# Replacements in an antibody Fv modelled against a probable Fe(2+)-trafficking protein

A tyrosine, set beside a glutamate in a helix, was the most distinctive residue of the site examined on the target, a probable Fe(2+)-trafficking protein from Pseudomonadota. The binder was an antibody Fv, with residues numbered sequentially along its heavy and light chains. All structures and effects on binding were computed, and none was measured.

Target sequence: MTHTVHCQKLDKEAEGLNKPPYPGELGQRIYDTISQEAWALWLGQQTMFINEYRLSLIDAQAREFLQNEMKKFLWGDEQG

Starting design: VH: QVQLQESGPGLVKPSQTLSLTCSFSGFSLKPDELVIGWIRQPSGKGLEWLAYILIFNTELYNPSLKSRLTISKDTSKNQVSLKITSVTAADTAVYFCARISGLNLDYWGQGTLVTVSS VL: DIQMTQSTSSLSASVGDRVTITCRASQRINSFLAWYQQKPGKAVKLLIYYARLLQSGVPSRFSGSGSGTDYTLTISSLQQEDFATYFCQQVYSSSRTFGQGTKLEIK

This is the structural model for those sequences.
Amino acid sequence: MTHTVHCQKLDKEAEGLNKPPYPGELGQRIYDTISQEAWALWLGQQTMFINEYRLSLIDAQAREFLQNEMKKFLWGDEQG
Amino acid sequence: QVQLQESGPGLVKPSQTLSLTCSFSGFSLKPDELVIGWIRQPSGKGLEWLAYILIFNTELYNPSLKSRLTISKDTSKNQVSLKITSVTAADTAVYFCARISGLNLDYWGQGTLVTVSS
Amino acid sequence: DIQMTQSTSSLSASVGDRVTITCRASQRINSFLAWYQQKPGKAVKLLIYYARLLQSGVPSRFSGSGSGTDYTLTISSLQQEDFATYFCQQVYSSSRTFGQGTKLEIK
Repeated sequence: MTHTVHCQKLDKEAEGLNKPPYPGELGQRIYDTISQEAWALWLGQQTMFINEYRLSLIDAQAREFLQNEMKKFLWGDEQG
Repeated sequence: QVQLQESGPGLVKPSQTLSLTCSFSGFSLKPDELVIGWIRQPSGKGLEWLAYILIFNTELYNPSLKSRLTISKDTSKNQVSLKITSVTAADTAVYFCARISGLNLDYWGQGTLVTVSS
Repeated sequence: DIQMTQSTSSLSASVGDRVTITCRASQRINSFLAWYQQKPGKAVKLLIYYARLLQSGVPSRFSGSGSGTDYTLTISSLQQEDFATYFCQQVYSSSRTFGQGTKLEIK
């Protein structure tokens, strides 16, 4: 059940996730391109965002902010 | 390209209010995603954070400077302002604004010198 | 507040040297640490975030390491443009405190 990805965040071959962390295209992109190691780093950073910014995950604006920060962390700023 | 520039009065007398403005350009942000911090550096000394404006207009202040600071934003002008009341010579420093991306200050302005002197 | 200590305020080195700058936190900060470079007349530049991740556009001769309370910035082969002052910053707590800085000078 282990699969290897070219982790785009760490620029190396590494063990991938066991399954997509979200449904849909975003979850599939993470599954295909991000290692367990890089995902764990993001989860640590997400926890700091929630605590430091006092975010409530009930709020759609807070969830949108976290998703945008996740994309920037994993793949960089894709908007120019 | 991302750019930030500080502007300020240069010279302020003791007990007056110091007002600083950060003008920024070159990044596409929703109004609720603007995160800007103010940092200062006295001559020959280290960096001291002052205040952040965070998402959803949340404001955080350095507790050692507690009631003297006010940060505000004007998104229609792409500006963030900082006011420091009741200034003394200890407030003489170069003042920087910087963008917070993730948890870090990824782009900084060049800084503006403010001298508090009678 | 979490205090950040850079015990060396000034360091002399030659081009080509391997240089290490240290930073110590007064409590554990779980790798939530950044390194910055400051040169006179230029904007401050983010080098390293999350203790060990290289910011985009920063040369690979820069690296970061450490955990818990003790962190290091390493320049593997010093270049002329690397003479600057280097600051660490903890981003673990809202106080986001900086180290005092280490000035790297040409020997």

Each step made one or more replacements in the parent, the best design up to that point, and was compared with it.

Step 1. Heavy Ser28→Gly + heavy Leu54→His + heavy Phe56→Met ranked worse than the starting design. The first position lay in CDR-H1 and the others in CDR-H2, which lost an aliphatic side chain and a phenyl ring. Neither design could be placed reliably on the target, so contacts offered no explanation.

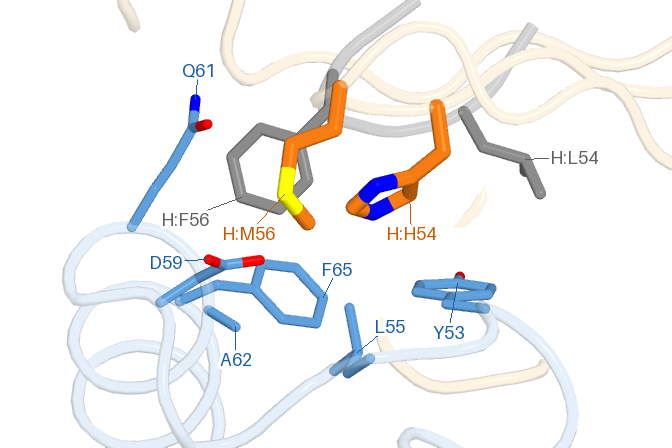
Heavy Phe56→Met and Leu54→His are shown with target residues including Tyr53, Gln61 and Phe65, with old side chains in gray, new ones in orange and the target's in blue. These views use one predicted model apiece and draw its polar contacts as dashes; the text follows the consensus of the predictions, so the two can differ.

Step 2. Heavy Phe56→Met + heavy Leu60→Tyr + light Phe32→Met came out behind in the prediction. Flexible methionines took the place of rings in CDR-H2 and CDR-L1, while heavy position 60 grew larger. The binding mode remained uncertain, and although heavy Met56 featured in both steps so far, neither isolated it.

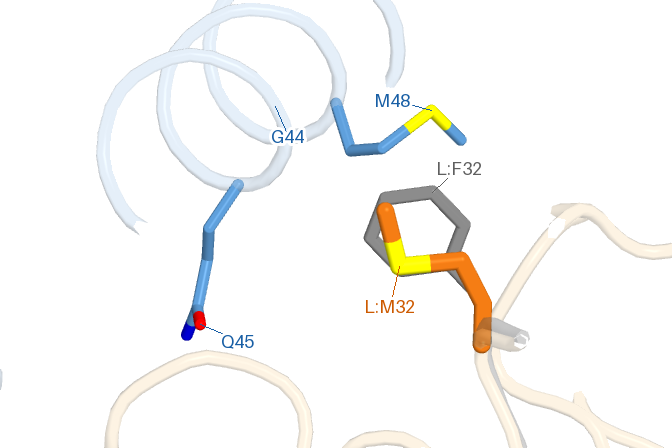
Light Phe32→Met is shown with target Gly44, Gln45 and Met48.

Step 3. Heavy Leu103→Ile, in CDR-H3, was computed to be unfavorable. Isoleucine matches leucine in size but branches closer to the backbone, which suggested that shape mattered here. No dependable model of either complex was available to check this, and the starting design remained the parent.

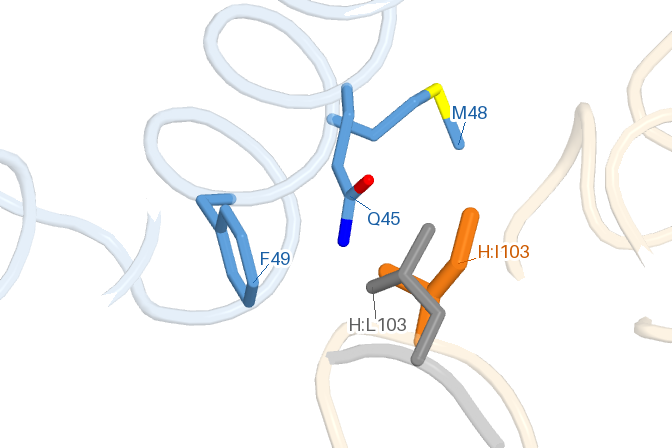
Heavy Leu103→Ile is shown with target Gln45, Met48 and Phe49.

Step 4. Heavy Ile55→Ser + heavy Thr58→Lys + heavy Leu103→Trp gave a predicted gain and became the parent. The Fv now took up a defined position on the target. In CDR-H2, Ser55 hydrogen-bonded through its backbone to target Tyr53 and lay against that ring and target Phe65. Heavy Lys58 ran alongside target Glu52 and Tyr53, bonding to the glutamate's backbone, while heavy Trp103 covered target Met48, Phe49, Glu52 and Tyr53. Covering this partly aromatic surface plausibly helped, but the gain could not be assigned to any single replacement.

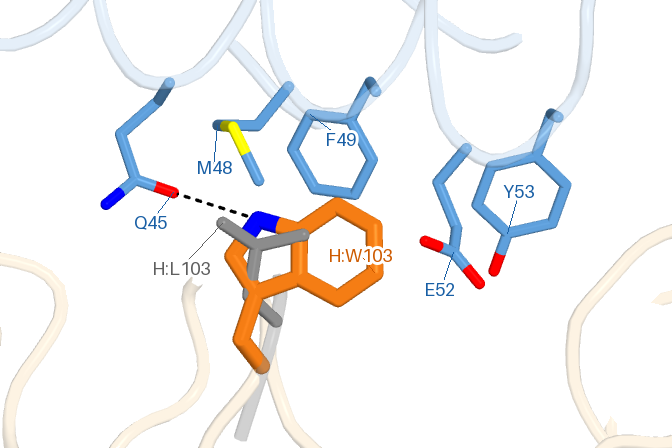
Heavy Leu103→Trp is shown with target Gln45, Met48, Phe49, Glu52 and Tyr53.

Step 5. Heavy Ile100→Arg was predicted to impair binding and was not kept. The CDR-H3 isoleucine had made no persistent contact, whereas arginine formed a salt bridge with target Glu52. Heavy Lys58, however, lost its hydrogen bond and packing with that glutamate. Heavy Trp103 also exchanged target Tyr53 for Gln45, and heavy Leu60 came against target Glu52. In this parent, the new ion pair apparently did not repay the contacts it displaced.

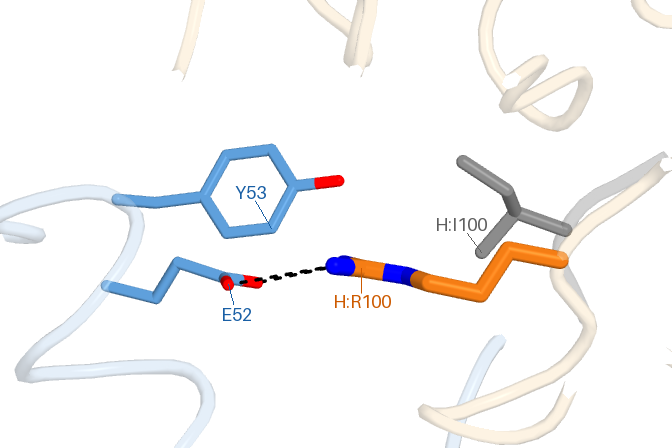
Heavy Ile100→Arg is shown with target Glu52 and Tyr53.

Step 6. Heavy Ser55→Leu caused a large predicted loss. Serine had fitted against target Tyr53 and Phe65, with its backbone bonded to the tyrosine, and with leucine the complex was no longer well defined. The space beside these rings was probably too tight for leucine, even though hydrophobic side chains generally suit aromatic neighbors.

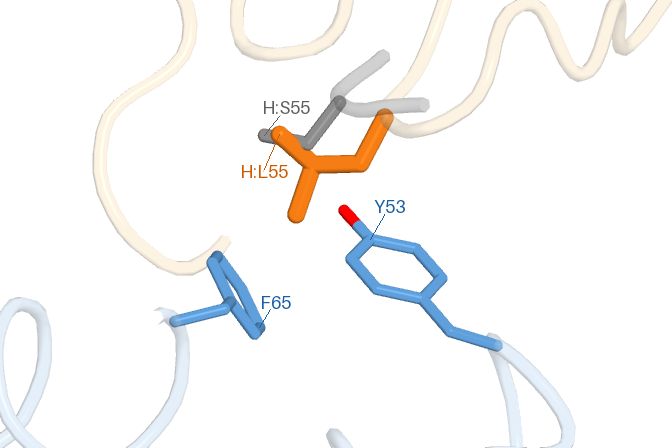
Heavy Ser55→Leu is shown with target Tyr53 and Phe65.

Step 7. Heavy Ser55→Gly + heavy Phe56→Trp ranked far worse. In the parent, heavy Phe56 had nestled among target Tyr53, Gln61 and Phe65, next to the serine. The variant had no reliable placement. Glycine may have loosened CDR-H2, or the indole may have been too large, and this step could not separate the possibilities.

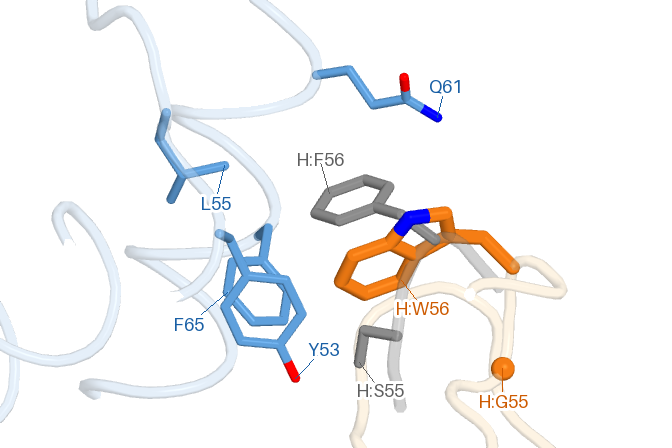
Heavy Ser55→Gly + Phe56→Trp is laid onto the parent's pose, with target Tyr53, Leu55, Gln61 and Phe65.

Step 8. Heavy Phe56→Trp alone also came out far behind in the prediction. The phenyl ring's contacts with target Tyr53, Gln61 and Phe65 again gave way to an uncertain complex. Tryptophan was thus sufficient for a large loss without the glycine, which suggested a space that could hold a phenyl ring but not the wider indole.

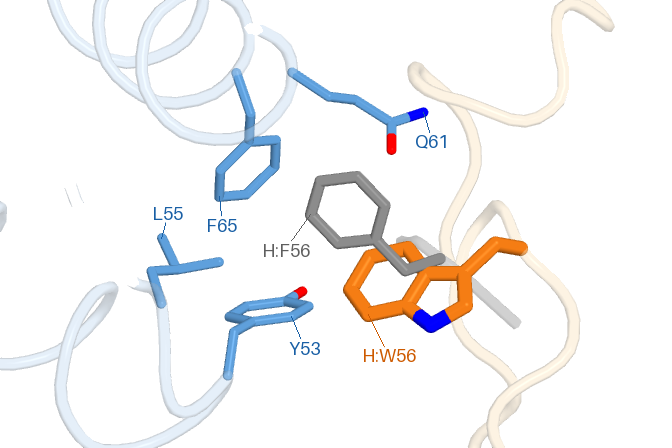
Heavy Phe56→Trp is laid onto the parent's pose, with target Tyr53, Leu55, Gln61 and Phe65.

Step 9. Heavy Ser55→Pro + light Arg52→Phe was computed to be unfavorable. The serine's backbone had bonded to target Tyr53, and the CDR-L2 arginine had formed a salt bridge with target Glu37. Proline restricts the backbone and lacks an amide hydrogen, and phenylalanine cannot form an ion pair. Either could have contributed, but the variant's position was too uncertain to tell.

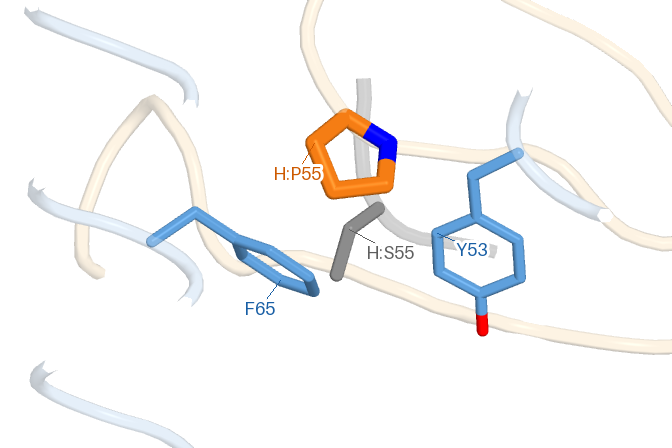
Heavy Ser55→Pro is shown with target Tyr53 and Phe65.

Step 10. Light Phe32→Glu was predicted to impair binding severely, leaving the step 4 design as the parent. The CDR-L1 ring had rested on target Gln45 and Met48, and without it no clear binding mode emerged. A carboxylate is costly to remove from water and was probably a poor partner for the nonpolar methionine.

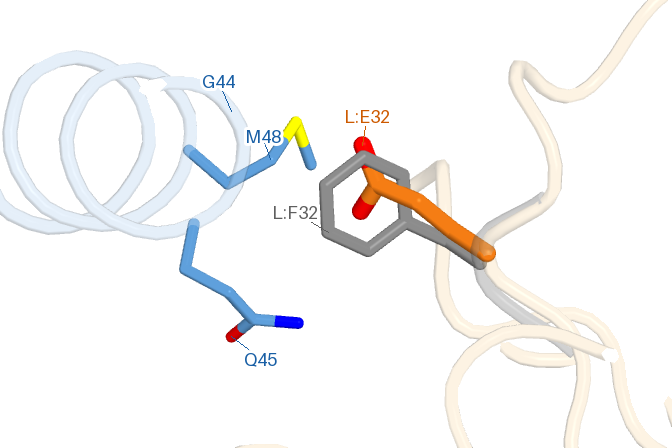
Light Phe32→Glu is laid onto the parent's pose, with target Gly44, Gln45 and Met48.

Step 11. Light Val91→Met + light Arg96→Lys ranked far better, and both CDR-L3 replacements were carried forward. Light residue 91 only grazed target Met48 before and after. Light Arg96 had formed a salt bridge with target Glu52, whereas lysine made only marginal contact, and light Ser94 gained a hydrogen bond to that glutamate. These contacts did not explain so large a gain. The slimmer lysine may have eased crowding around target Glu52, but neither replacement was tested alone.

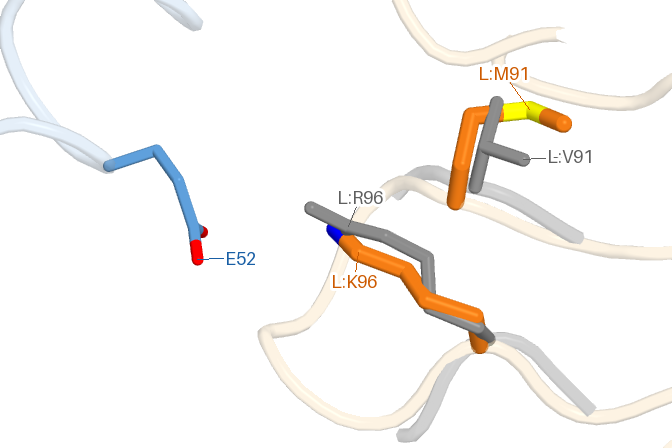
Light Val91→Met + Arg96→Lys is shown with target Glu52.

Step 12. Heavy Trp103→Leu came out ahead in the prediction and was kept, restoring the starting residue. Tryptophan had covered target Met48, Phe49 and Glu52, and leucine retained the hydrophobic pair while touching target Gln45 instead of the glutamate. Heavy Phe56 newly reached target Leu55, and light Phe32 reached target Gly44. On the other side of the balance, target Tyr53 lost its bond to the heavy Ser55 backbone and its contact with heavy Lys58, which now lay near the similarly charged target Arg54. Light Tyr50 also left target Gln45. Leucine seemed the better fit in this parent, raising the possibility that the step 4 gain had come from CDR-H2.

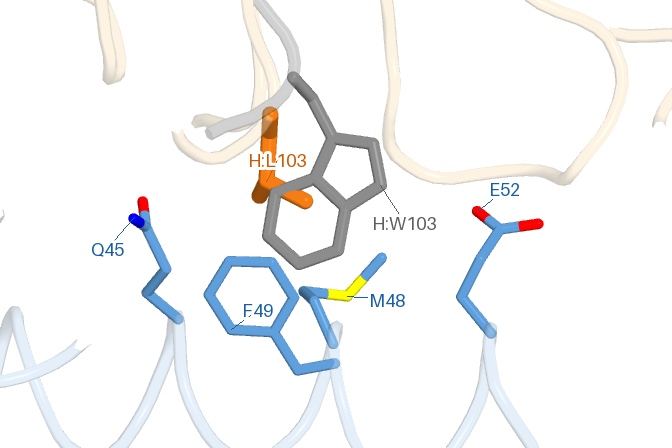
Heavy Trp103→Leu is shown with target Gln45, Met48, Phe49 and Glu52.

Step 13. Heavy Ile100→Arg, the replacement tested in step 5, was now predicted to improve binding and entered the parent. Arginine again formed a salt bridge with target Glu52 where isoleucine had made no lasting contact. This time target Tyr53 regained its bond to the heavy Ser55 backbone and its packing with heavy Lys58, although heavy Ser55 left target Phe65 and heavy Phe56 left target Leu55. The parents in the two steps differed only at light 91, light 96 and heavy 103. Removing light Arg96 or heavy Trp103, both former partners of target Glu52, may have made room for the arginine.

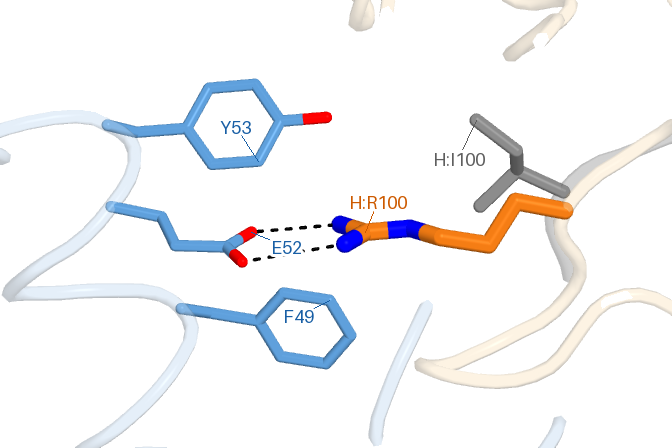
Heavy Ile100→Arg is shown with target Phe49, Glu52 and Tyr53.

Step 14. Heavy Ser55→Val left the ranking essentially unchanged, so serine stayed. Valine kept the backbone hydrogen bond and packing with target Tyr53, gave up the bond from the serine hydroxyl, and added contact with target Phe65. The hydroxyl therefore appeared dispensable. Together with the leucine result, this pointed to compactness as more important than polarity.

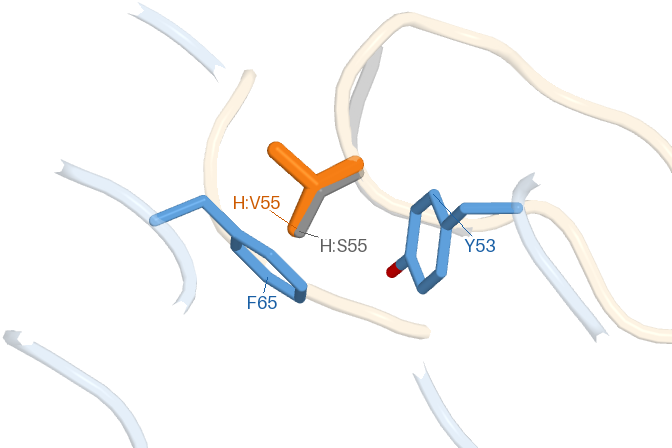
Heavy Ser55→Val is shown with target Tyr53 and Phe65.

Step 15. Heavy Ser28→Gly was neutral in the prediction and was not adopted. The CDR-H1 serine had only brushed target Asp77, and glycine made no consistent contact, as might be expected at the rim of an interface. This hinted that the step 1 loss arose in CDR-H2, although the parent had changed since then.

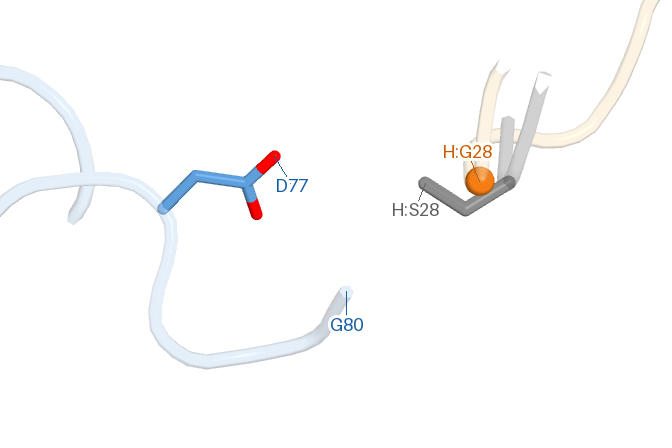
Heavy Ser28→Gly is shown with target Asp77 and Gly80.

Step 16. Heavy Gly102→Ala produced a predicted loss, and glycine was retained. The CDR-H3 glycine had lightly touched target Gln45, Phe49, Glu69 and Lys72. Alanine formed a backbone hydrogen bond to target Gln45, and heavy Leu54 gained contact with target Glu52, so the new contacts did not explain the loss. The loop may have needed glycine's small size or backbone freedom.

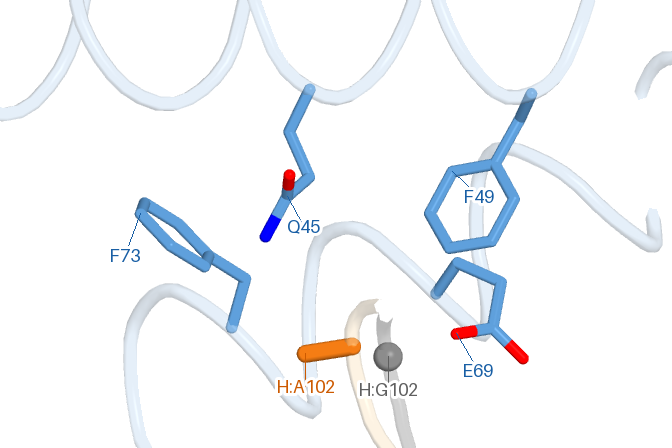
Heavy Gly102→Ala is shown with target Gln45, Phe49, Glu69 and Phe73.

The best design overall came from step 13. It carried heavy Ile55→Ser + heavy Thr58→Lys + heavy Ile100→Arg + light Val91→Met + light Arg96→Lys, ranked far better than the start, and had a confidently predicted interface.

Final design: VH: QVQLQESGPGLVKPSQTLSLTCSFSGFSLKPDELVIGWIRQPSGKGLEWLAYILSFNKELYNPSLKSRLTISKDTSKNQVSLKITSVTAADTAVYFCARRSGLNLDYWGQGTLVTVSS VL: DIQMTQSTSSLSASVGDRVTITCRASQRINSFLAWYQQKPGKAVKLLIYYARLLQSGVPSRFSGSGSGTDYTLTISSLQQEDFATYFCQQMYSSSKTFGQGTKLEIK

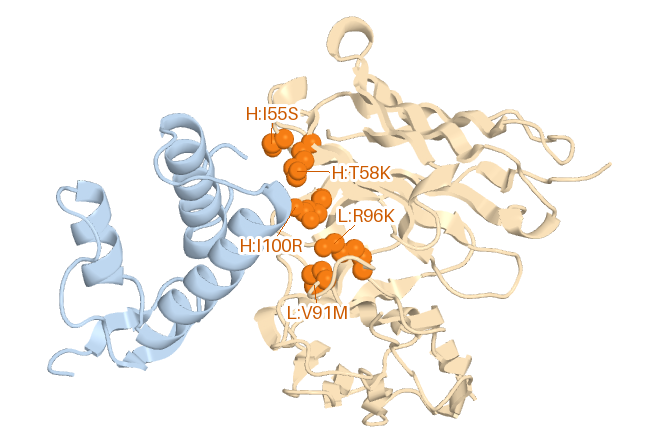
The whole final complex is shown with the target in pale blue, the binder in pale orange and the side chains that differ from the start as orange spheres.

Around target Tyr53 and Phe65, the predictions favored a compact residue at heavy 55, serine or valine, followed by phenylalanine at heavy 56. Heavy Leu54 and Lys58 also lay against the tyrosine. Over target Gln45, Met48 and Phe49, they favored leucine at heavy 103 and phenylalanine at light 32, with glycine at heavy 102 and further contact from light Tyr92.

At target Glu52, the favored arrangement was heavy Arg100 with light Lys96, both of which formed salt bridges in the final model, while heavy Lys58 and Leu60 packed alongside. Elsewhere, light Arg52 paired with target Glu37, light Tyr49 hydrogen-bonded to target Lys9, and light Tyr50 and Leu53 together covered target Leu41 and Phe73, though none of these light residues was tested alone.

The predictions most strongly disfavored leucine at heavy 55, tryptophan at heavy 56 and glutamate at light 32. They also argued against alanine at heavy 102, and against adding heavy Arg100 while light Arg96 and heavy Trp103 already engaged target Glu52.